Researcher: The target is a GGDEF domain-containing protein from Sciscionella, possibly just one domain of it: MASSEAEVVPVSQQHCQYCGQAFEGRNIDRLTGLLDRWGWEDRAERLLADRRALPQVLLIIDLDRFKEINDTYGHLAGDQILRTAAAGIAKGVRRGDIVGRYGGDEFLVLLPGDATQGCSVAHRIRHQLRVTPVTALDTDGEPVIVEGLTASIGMATHTGAFHSPLPELLRRADGALLSAKRHGRDRVEMAERPPRLAPAVPEAPAALAS

The starting minibinder is: MRREEVRRIMAARGYSDEAYEAFMDFISAVESGGRPRLSLEELVERFEIGPEEFDRLVERAKRVLRR

Co-folded model of the target and the binder:
């Protein structure tokens, strides 16, 4: 229940205590401090609608072996893994990148830029996860250190071919993520070439390519 | 040649010609929507390219390839 039936307060008008941004509804994942699914989708739709911010890249990041860690050490250790992973992902992005936790052990980044900039971000994120140990308590209250965290990452680009691109972009990045898991995890895979570019391009890009 | 500038920068930073070729193949393939011969992790692990160095090399390569 969002509020008691005796009192209804619109939560969508509050600001995030961690970043100070206004939200529609709650918009922040309380465990990690990242945008939650709703907050992320709202911000992502706005960036995707801005033709001047093309191209854009979506990363879907899925923590490897997260279920095994939960099963072995319990949910408190899993929660600490998620907090540490979120911090590492946040260190890998730049101002203007839209970062959120979609649920469970999945995180999303939408950034302005092309596929090579997406690779740069993915490389930073994978590095941060690998080098940051997680200190937590297991079910018995005993200290445990989890090292060498890895993630599988699916990447897809958006170049402006669609009016409502988010579902398509998510589907393509998710397919690439599944491929990364099948190919051994701890890797970045890119979705197949994006839809054709909408505008005619000046000859300068062709000259630069040669 | 503008591509030779990237080769010289990488050589000055201790990278082999093999690393240069693999890096330029990767960037060109990714920018064109093609498939590079090495994946991102294969490239950066084989040639020990850290995130900060990767960022710098990407910026230089894009400037050379575009102008």
């Amino acid at each position: 229940m969002a509020s008691s039936e005796a009192e209804v307060v619109p939560v969508s008008q509050q600001h995030c205590q961690y970043c100070g941004q206004a939200f529609e509804g709650r918009n922040i994942d309380r465990l990690t401090g990242l945008l939650d699914r709703w907050g992320w989708e709202d911000r992502a739709e706005r960036l995707l609608a801005d033709r001047r911010a093309l191209p854009q890249v979506l990363l879907i990041i899925d923590l490897d072996r997260f279920k095994e860690i939960n099963d072995t050490y319990g949910h408190l250790a899993g929660d600490q893994i998620l907090r540490t992973a979120a911090a590492g992902i946040a260190k890998g992005v730049r101002r203007g990148d839209i970062v959120g936790r979609y649920g469970g052990d999945e995180f999303l980044v939408l950034l302005p830029g092309d596929a090579t900039q997406g690779c740069s971000v993915a490389h930073r994120i994978r590095h941060q996860l690998r080098v940051t140990p997680v200190t937590a308590l297991d079910t018995d209250g005993e200290p445990v250190i989890v090292e060498g965290l890895t993630a599988s990452i699916g990447m897809a680009t958006h170049t402006g071919a669609f009016h409502s691109p988010l579902p398509e972009l998510l589907r393509r990045a998710d397919g690439a993520l599944l491929s990364a898991k099948r190919h051994g995890r701890d890797r970045v895979e890119m979705a197949e070439r994006p839809p054709r570019l909408a505008p005619a391009v000046p000859e300068a890009p062709a000259a630069l390519a040669s | 040649m503008r591509r030779e500038e990237v080769r010289r920068i990488m050589a000055a930073r201790g990278y082999s010609d093999e690393a240069y070729e693999a890096f330029m193949d990767f960037i060109s393939a990714v920018e064109s929507g093609g498939r590079p011969r090495l994946s991102l992790e294969e490239l950066v692990e084989r040639f020990e390219i850290g995130p900060e160095e990767f960022d710098r090399l990407v910026e230089r390569a894009k400037r050379v390839l575009r102008r």

Modeller: Every structure and outcome here is computed, and none is backed by experiment.

Researcher: The first mutant changes the binder's glutamate 41 to threonine, in helix 3, where it lies against the target's Arg126 and Arg187. For predicted binding, is that a help, a hindrance or neither?

Modeller: A help, and it becomes the working design. Thr41 stays against Arg187 and hydrogen-bonds to the target's Val188 backbone, while the binder's Glu42 gains a salt bridge to Arg187. A short side chain probably fits better beside that strand.

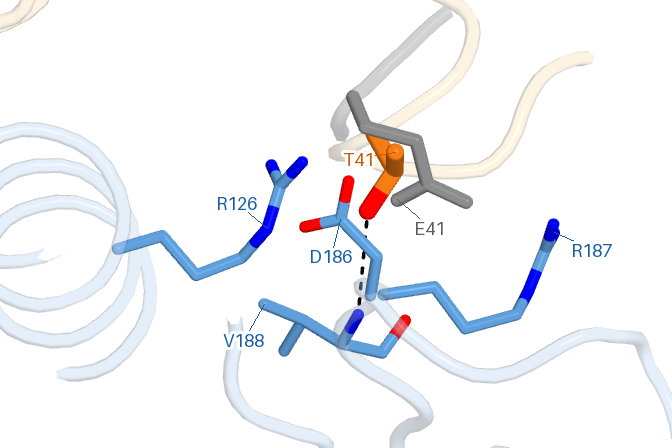
Glutamate 41 to threonine near the target's Arg126, Arg187 and Val188, with the old side chain gray, the new one orange and target residues blue. Throughout, dashed lines are the polar contacts of just the one model drawn; the discussion ignores those that don't recur across predictions.

Researcher: Lysine 62, in helix 4, forms a salt bridge with the target's Asp114 and a hydrogen bond with Thr116. Is lysine 62 to arginine a predicted upgrade?

Modeller: No, a sideways move, so the lysine stays. Arginine keeps the salt bridge but only rests against Thr116. The binder's Val58 gains packing there as Ile27 and Glu31 lose it, which may even out.

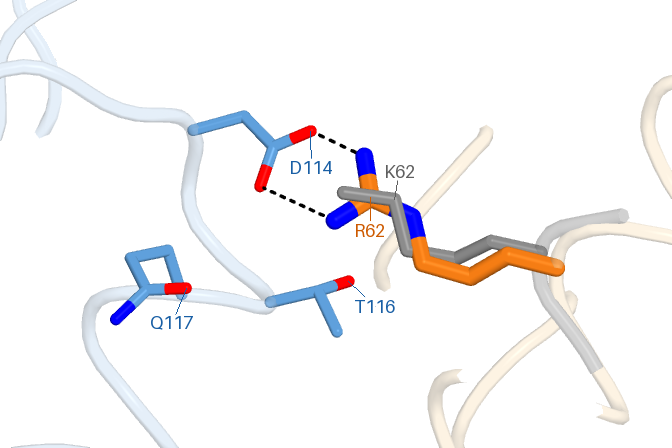
Lysine 62 to arginine beside the target's Asp114 and Thr116.

Researcher: Now pair lysine 62 to arginine with glutamate 45 to aspartate. Glu45, in helix 3, bridges to the target's Arg126 and Arg130 but sits near Asp186. Is modelled binding tighter or looser?

Modeller: Tighter, and both mutations enter the working design. Asp45 keeps the Arg126 salt bridge without crowding the like-charged Asp186, and the binder's Thr41 now touches Arg126. Since Arg62 alone changes little, I infer that the shorter acid helps, by itself or with Arg62.

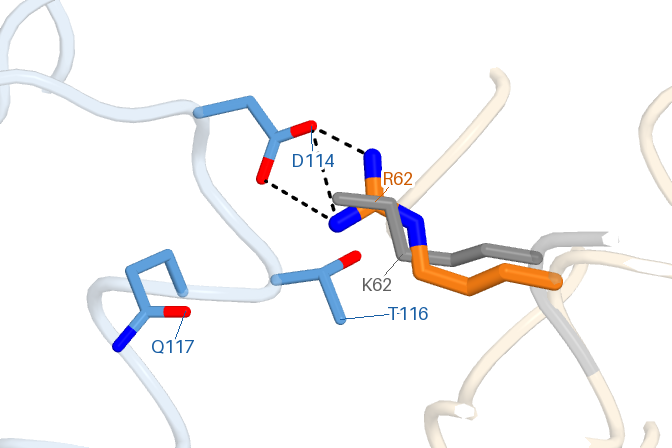
Lysine 62 to arginine, with the target's Asp114, Thr116 and Gln117.

Researcher: Glycine 33, in a loop, only grazes the target's Arg193. What is the predicted verdict on glycine 33 to asparagine?

Modeller: Neither help nor hindrance. Asn33 settles against Arg193, but the binder's Pro36 leaves the target's Met190 and Thr41 leaves Arg126, perhaps cancelling the gain.

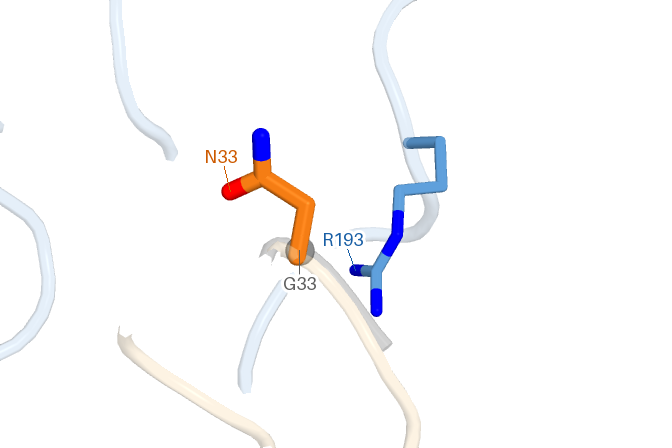
Glycine 33 to asparagine near the target's Arg193.

Researcher: Take serine 39 to alanine with phenylalanine 54 to leucine. The loop serine hydrogen-bonds to the target's Arg187, and the helix 4 ring covers Cys119, Ser120 and His123. Is that an upgrade in the predictions?

Modeller: No, a downgrade. Alanine has no hydroxyl to offer Arg187, and the smaller leucine retains only His123. Either loss could be responsible.

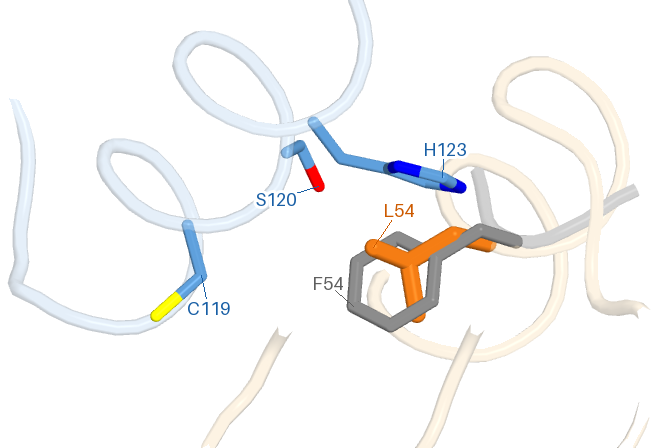
Phenylalanine 54 to leucine beside the target's Cys119, Ser120 and His123.

Researcher: Next come threonine 41 to glutamine and glycine 50 to tyrosine. Thr41 meets the target's Arg126, Arg187 and Val188 backbone, while Gly50, in a loop, just brushes His123. Tighter or looser, as modelled?

Modeller: Far looser, and the binder has no reliable placement from which to read contacts. Glutamine may be too long at 41, or tyrosine too bulky for the loop; this pair cannot separate them.

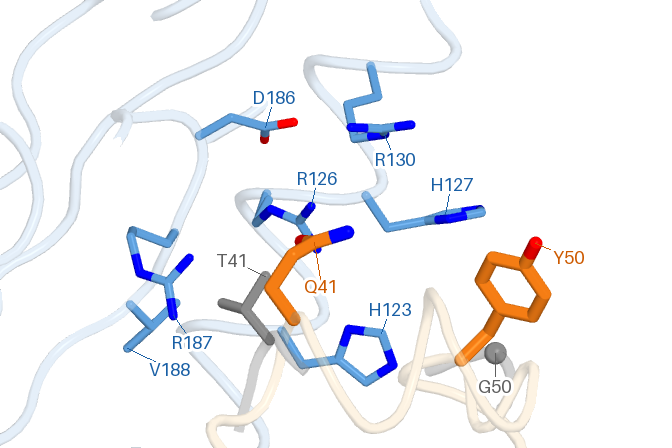
Threonine 41 to glutamine and glycine 50 to tyrosine, laid onto the working design's pose near the target's His123, Arg126, Arg187 and Val188.

Researcher: What about glutamate 31 to aspartate with glutamate 42 to tyrosine? Glu31, in helix 2, hydrogen-bonds to the target's Thr116 near Asp114, and Glu42, in helix 3, pairs with Arg187. Help or hindrance to predicted binding?

Modeller: Neither, really. Asp31 keeps both the hydrogen bond and the awkward closeness to Asp114. Tyr42 makes no lasting contact, so that salt bridge looks dispensable.

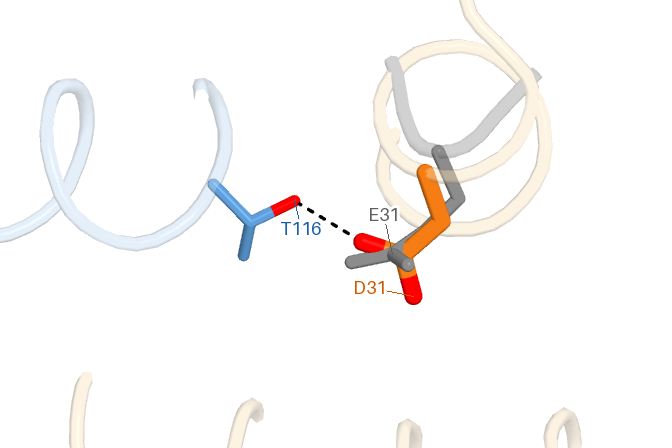
Glutamate 31 to aspartate beside the target's Thr116.

Researcher: Arginine 66, near the end of helix 4, pairs with the target's Asp114. Is arginine 66 to glutamate expected to be an upgrade?

Modeller: No, a sideways move. The salt bridge goes, as does the binder's Pro36 contact with the target's Met190. Arg62 still pairs with Asp114, which may be enough.

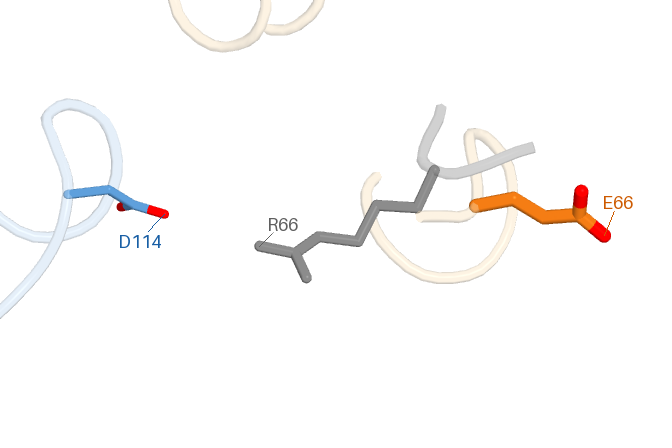
Arginine 66 to glutamate near the target's Asp114.

Researcher: Consider threonine 41 to aspartate with aspartate 45 to glutamate. Both old residues touch the target's Arg126, and Thr41 also meets Arg187 and Val188. Is predicted binding tighter or looser?

Modeller: Much looser. Asp41 keeps the backbone hydrogen bond and bridges to Arg126, while Glu45 reaches Arg126 and Arg130 but approaches Asp186 again. The binder's Ser39 and Glu42 lose their bonds to Arg187. Crowded negative charge may outweigh the added salt bridges.

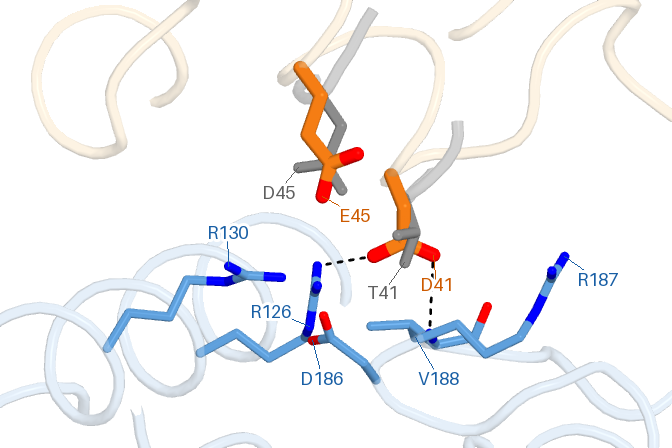
Threonine 41 to aspartate and aspartate 45 to glutamate among the target's Arg126, Arg130, Asp186 and Arg187.

Researcher: Isoleucine 49, in a loop, hydrogen-bonds through its backbone to the target's His123. Does isoleucine 49 to valine help or hinder in the model?

Modeller: Neither. Valine keeps that bond, which presumably depends little on the side chain.

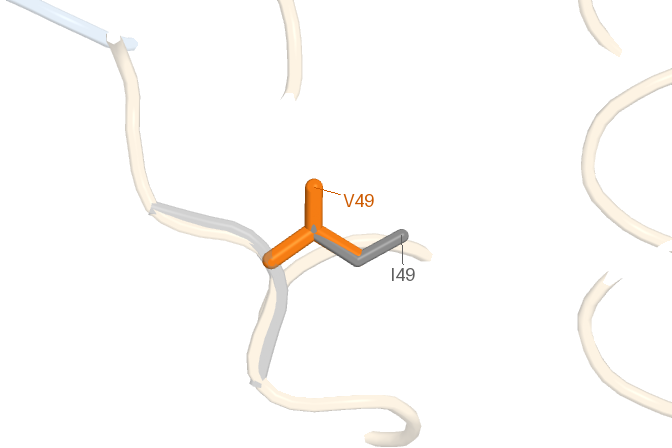
Isoleucine 49 to valine, with no target residue close enough to draw.

Researcher: Now valine 44 to threonine and proline 51 to tyrosine. Val44, in helix 3, leans on the target's His123, and Pro51, in helix 4, on His123, Arg124 and His127. A predicted upgrade?

Modeller: No, a downgrade. Both new residues touch the same partners, so the contacts don't explain it. A hydroxyl at 44 might suit the packing poorly, or proline might help shape the start of its helix.

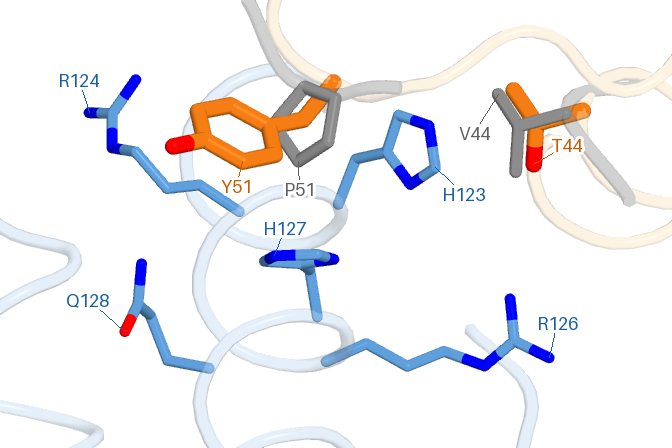
Valine 44 to threonine and proline 51 to tyrosine beside the target's His123, Arg124 and His127.

Researcher: With aspartate 45 to glutamine, we replace the acid paired with the target's Arg126. Tighter or looser in the prediction?

Modeller: Looser. Gln45 only skims Arg126, Arg130 and Asp186, and the binder's Thr41 loses touch with Arg126. The position seems to want a negative charge on a short side chain.

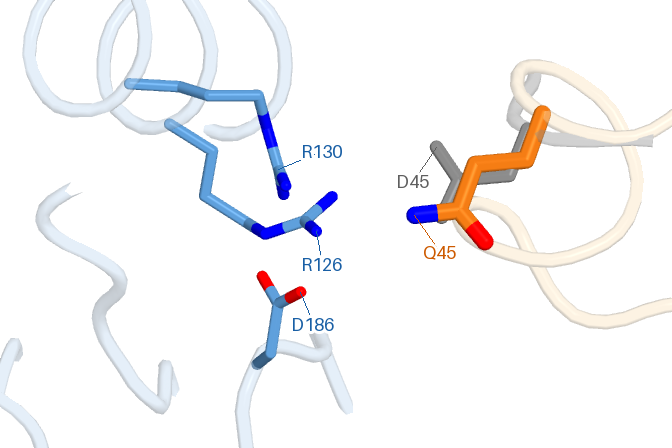
Aspartate 45 to glutamine near the target's Arg126, Arg130 and Asp186.

Researcher: What is the computed verdict on glycine 50 to serine, where the loop brushes the target's His123?

Modeller: Neither help nor hindrance. Serine makes just as little contact, and the loop apparently has room for it.

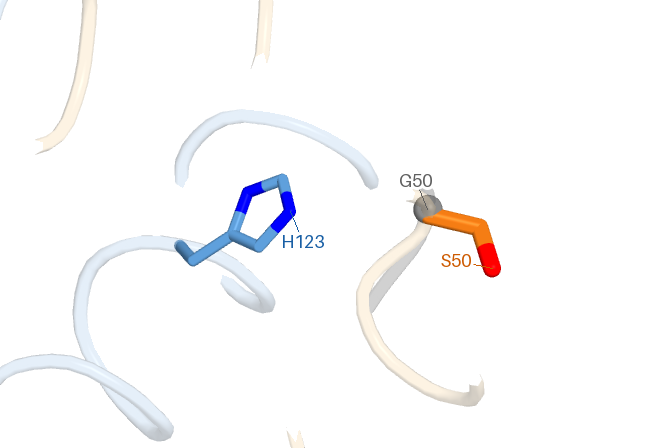
Glycine 50 to serine beside the target's His123.

Researcher: Is glycine 50 to glutamine, at that same spot by His123, a predicted upgrade?

Modeller: No, a sideways move, although Gln50 hydrogen-bonds to the target's His127. Such a bond may do little more than replace one with water.

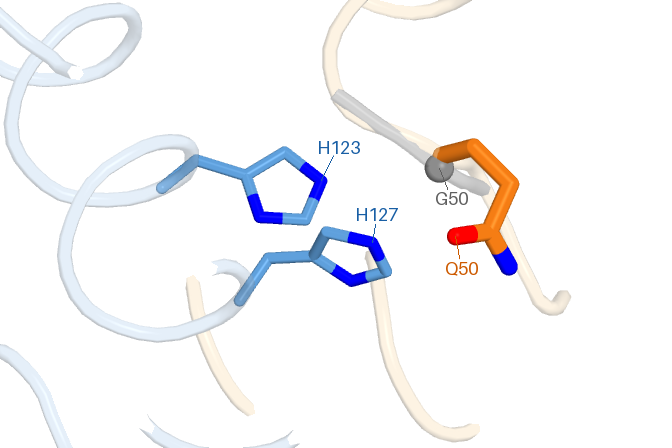
Glycine 50 to glutamine with the target's His123 and His127.

Researcher: Take threonine 41 to aspartate with arginine 60 to lysine. Thr41 sits by the target's Arg126, Arg187 and Val188; Arg60, in helix 4, has no persistent partner on the target. Is modelled binding tighter or looser?

Modeller: Neither; predicted affinity matches the working design. Asp41 keeps threonine's contacts and adds a salt bridge to Arg187, the binder's Asp45 gains one to Arg130, and Lys60 stays uninvolved. So aspartate seems acceptable at 41, and its earlier large loss probably comes from Glu45 or from the two acids together.

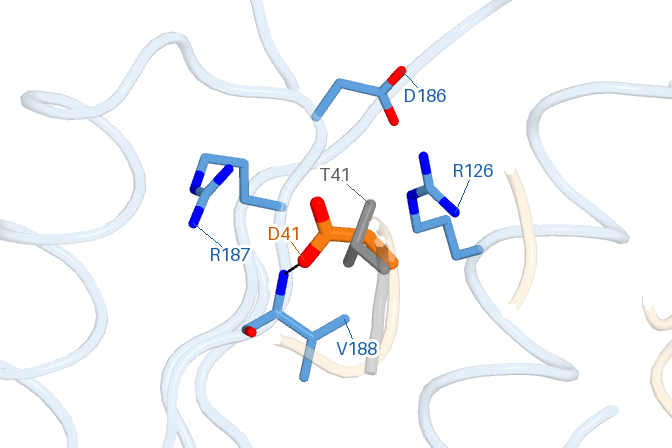
Threonine 41 to aspartate near the target's Arg126, Asp186, Arg187 and Val188.

Researcher: Next, glutamate 42 to tyrosine with phenylalanine 54 to glutamine. Glu42 pairs with the target's Arg187, and Phe54 covers Cys119, Ser120 and His123. Help or hindrance to expected binding?

Modeller: A severe hindrance, leaving no trustworthy model of the complex. Tyr42 is tolerated alongside Asp31, so suspicion falls on Gln54, though it is not tested alone. A polar amide probably cannot replace the ring's broad nonpolar surface.

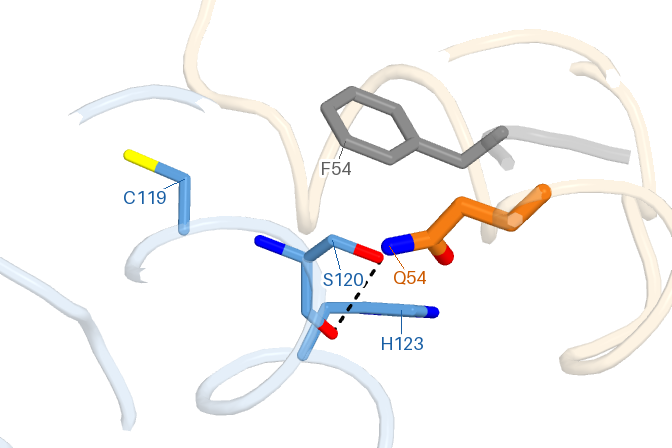
Phenylalanine 54 to glutamine, with the target's Cys119, Ser120 and His123.

Researcher: Aspartate 55, in helix 4, hydrogen-bonds to the target's Ser120 and pairs with Arg124. Is aspartate 55 to glutamate a predicted upgrade?

Modeller: No, a sideways move. Glu55 keeps Arg124 and reaches the target's Arg94, but merely rests against Ser120, apparently an even trade.

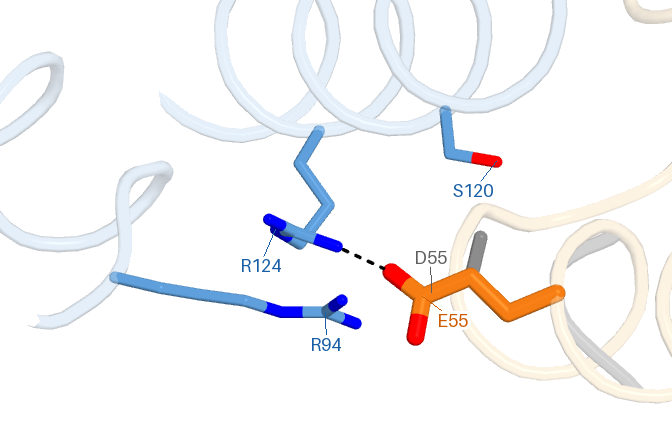
Aspartate 55 to glutamate among the target's Arg94, Ser120 and Arg124.

Researcher: Which design comes out best overall?

Modeller: The working design with Thr41, Asp45 and Arg62. It is predicted to bind far better than the start, with a confidently modelled interface: MRREEVRRIMAARGYSDEAYEAFMDFISAVESGGRPRLSLTELVDRFEIGPEEFDRLVERARRVLRR

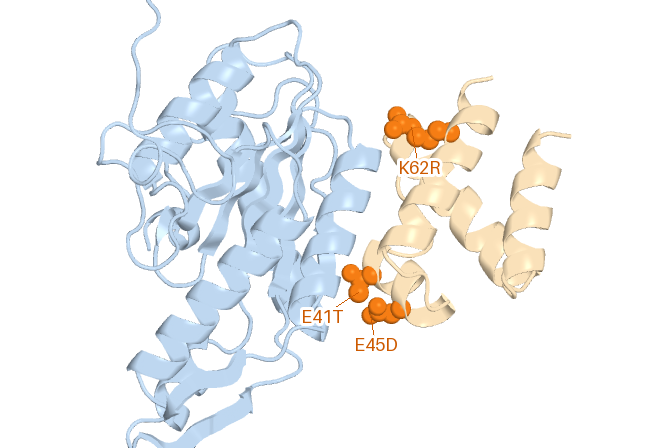
The final complex, with the target pale blue, the binder pale orange and side chains that differ from the start as orange spheres.

Researcher: So what does this target want from a binder?

Modeller: The predictions favor nonpolar cover for the target's helix from Ala115 to His127 and the nearby Val188 and Met190. The binder supplies it with Phe26, Val30, Leu40, Val44, Pro51, Phe54 and Val58. Mutants that replace Phe54, or Val44 and Pro51, all fare worse, though each carries more than one mutation.

Beside the target's strand, they favor a short residue at binder position 41, such as threonine, that can hydrogen-bond to the Val188 backbone. At 45 they favor aspartate, which pairs with the target's Arg126 while staying clear of Asp186. Either acid serves at 55, facing Arg124, and either lysine or arginine at 62, facing Asp114.

They argue against long side chains at 41, glutamate or glutamine at 45, and giving up the ring at 54. Extra contacts from binder positions 33 and 50 bring no predicted gain, and the salt bridges from 42 and 66 appear optional.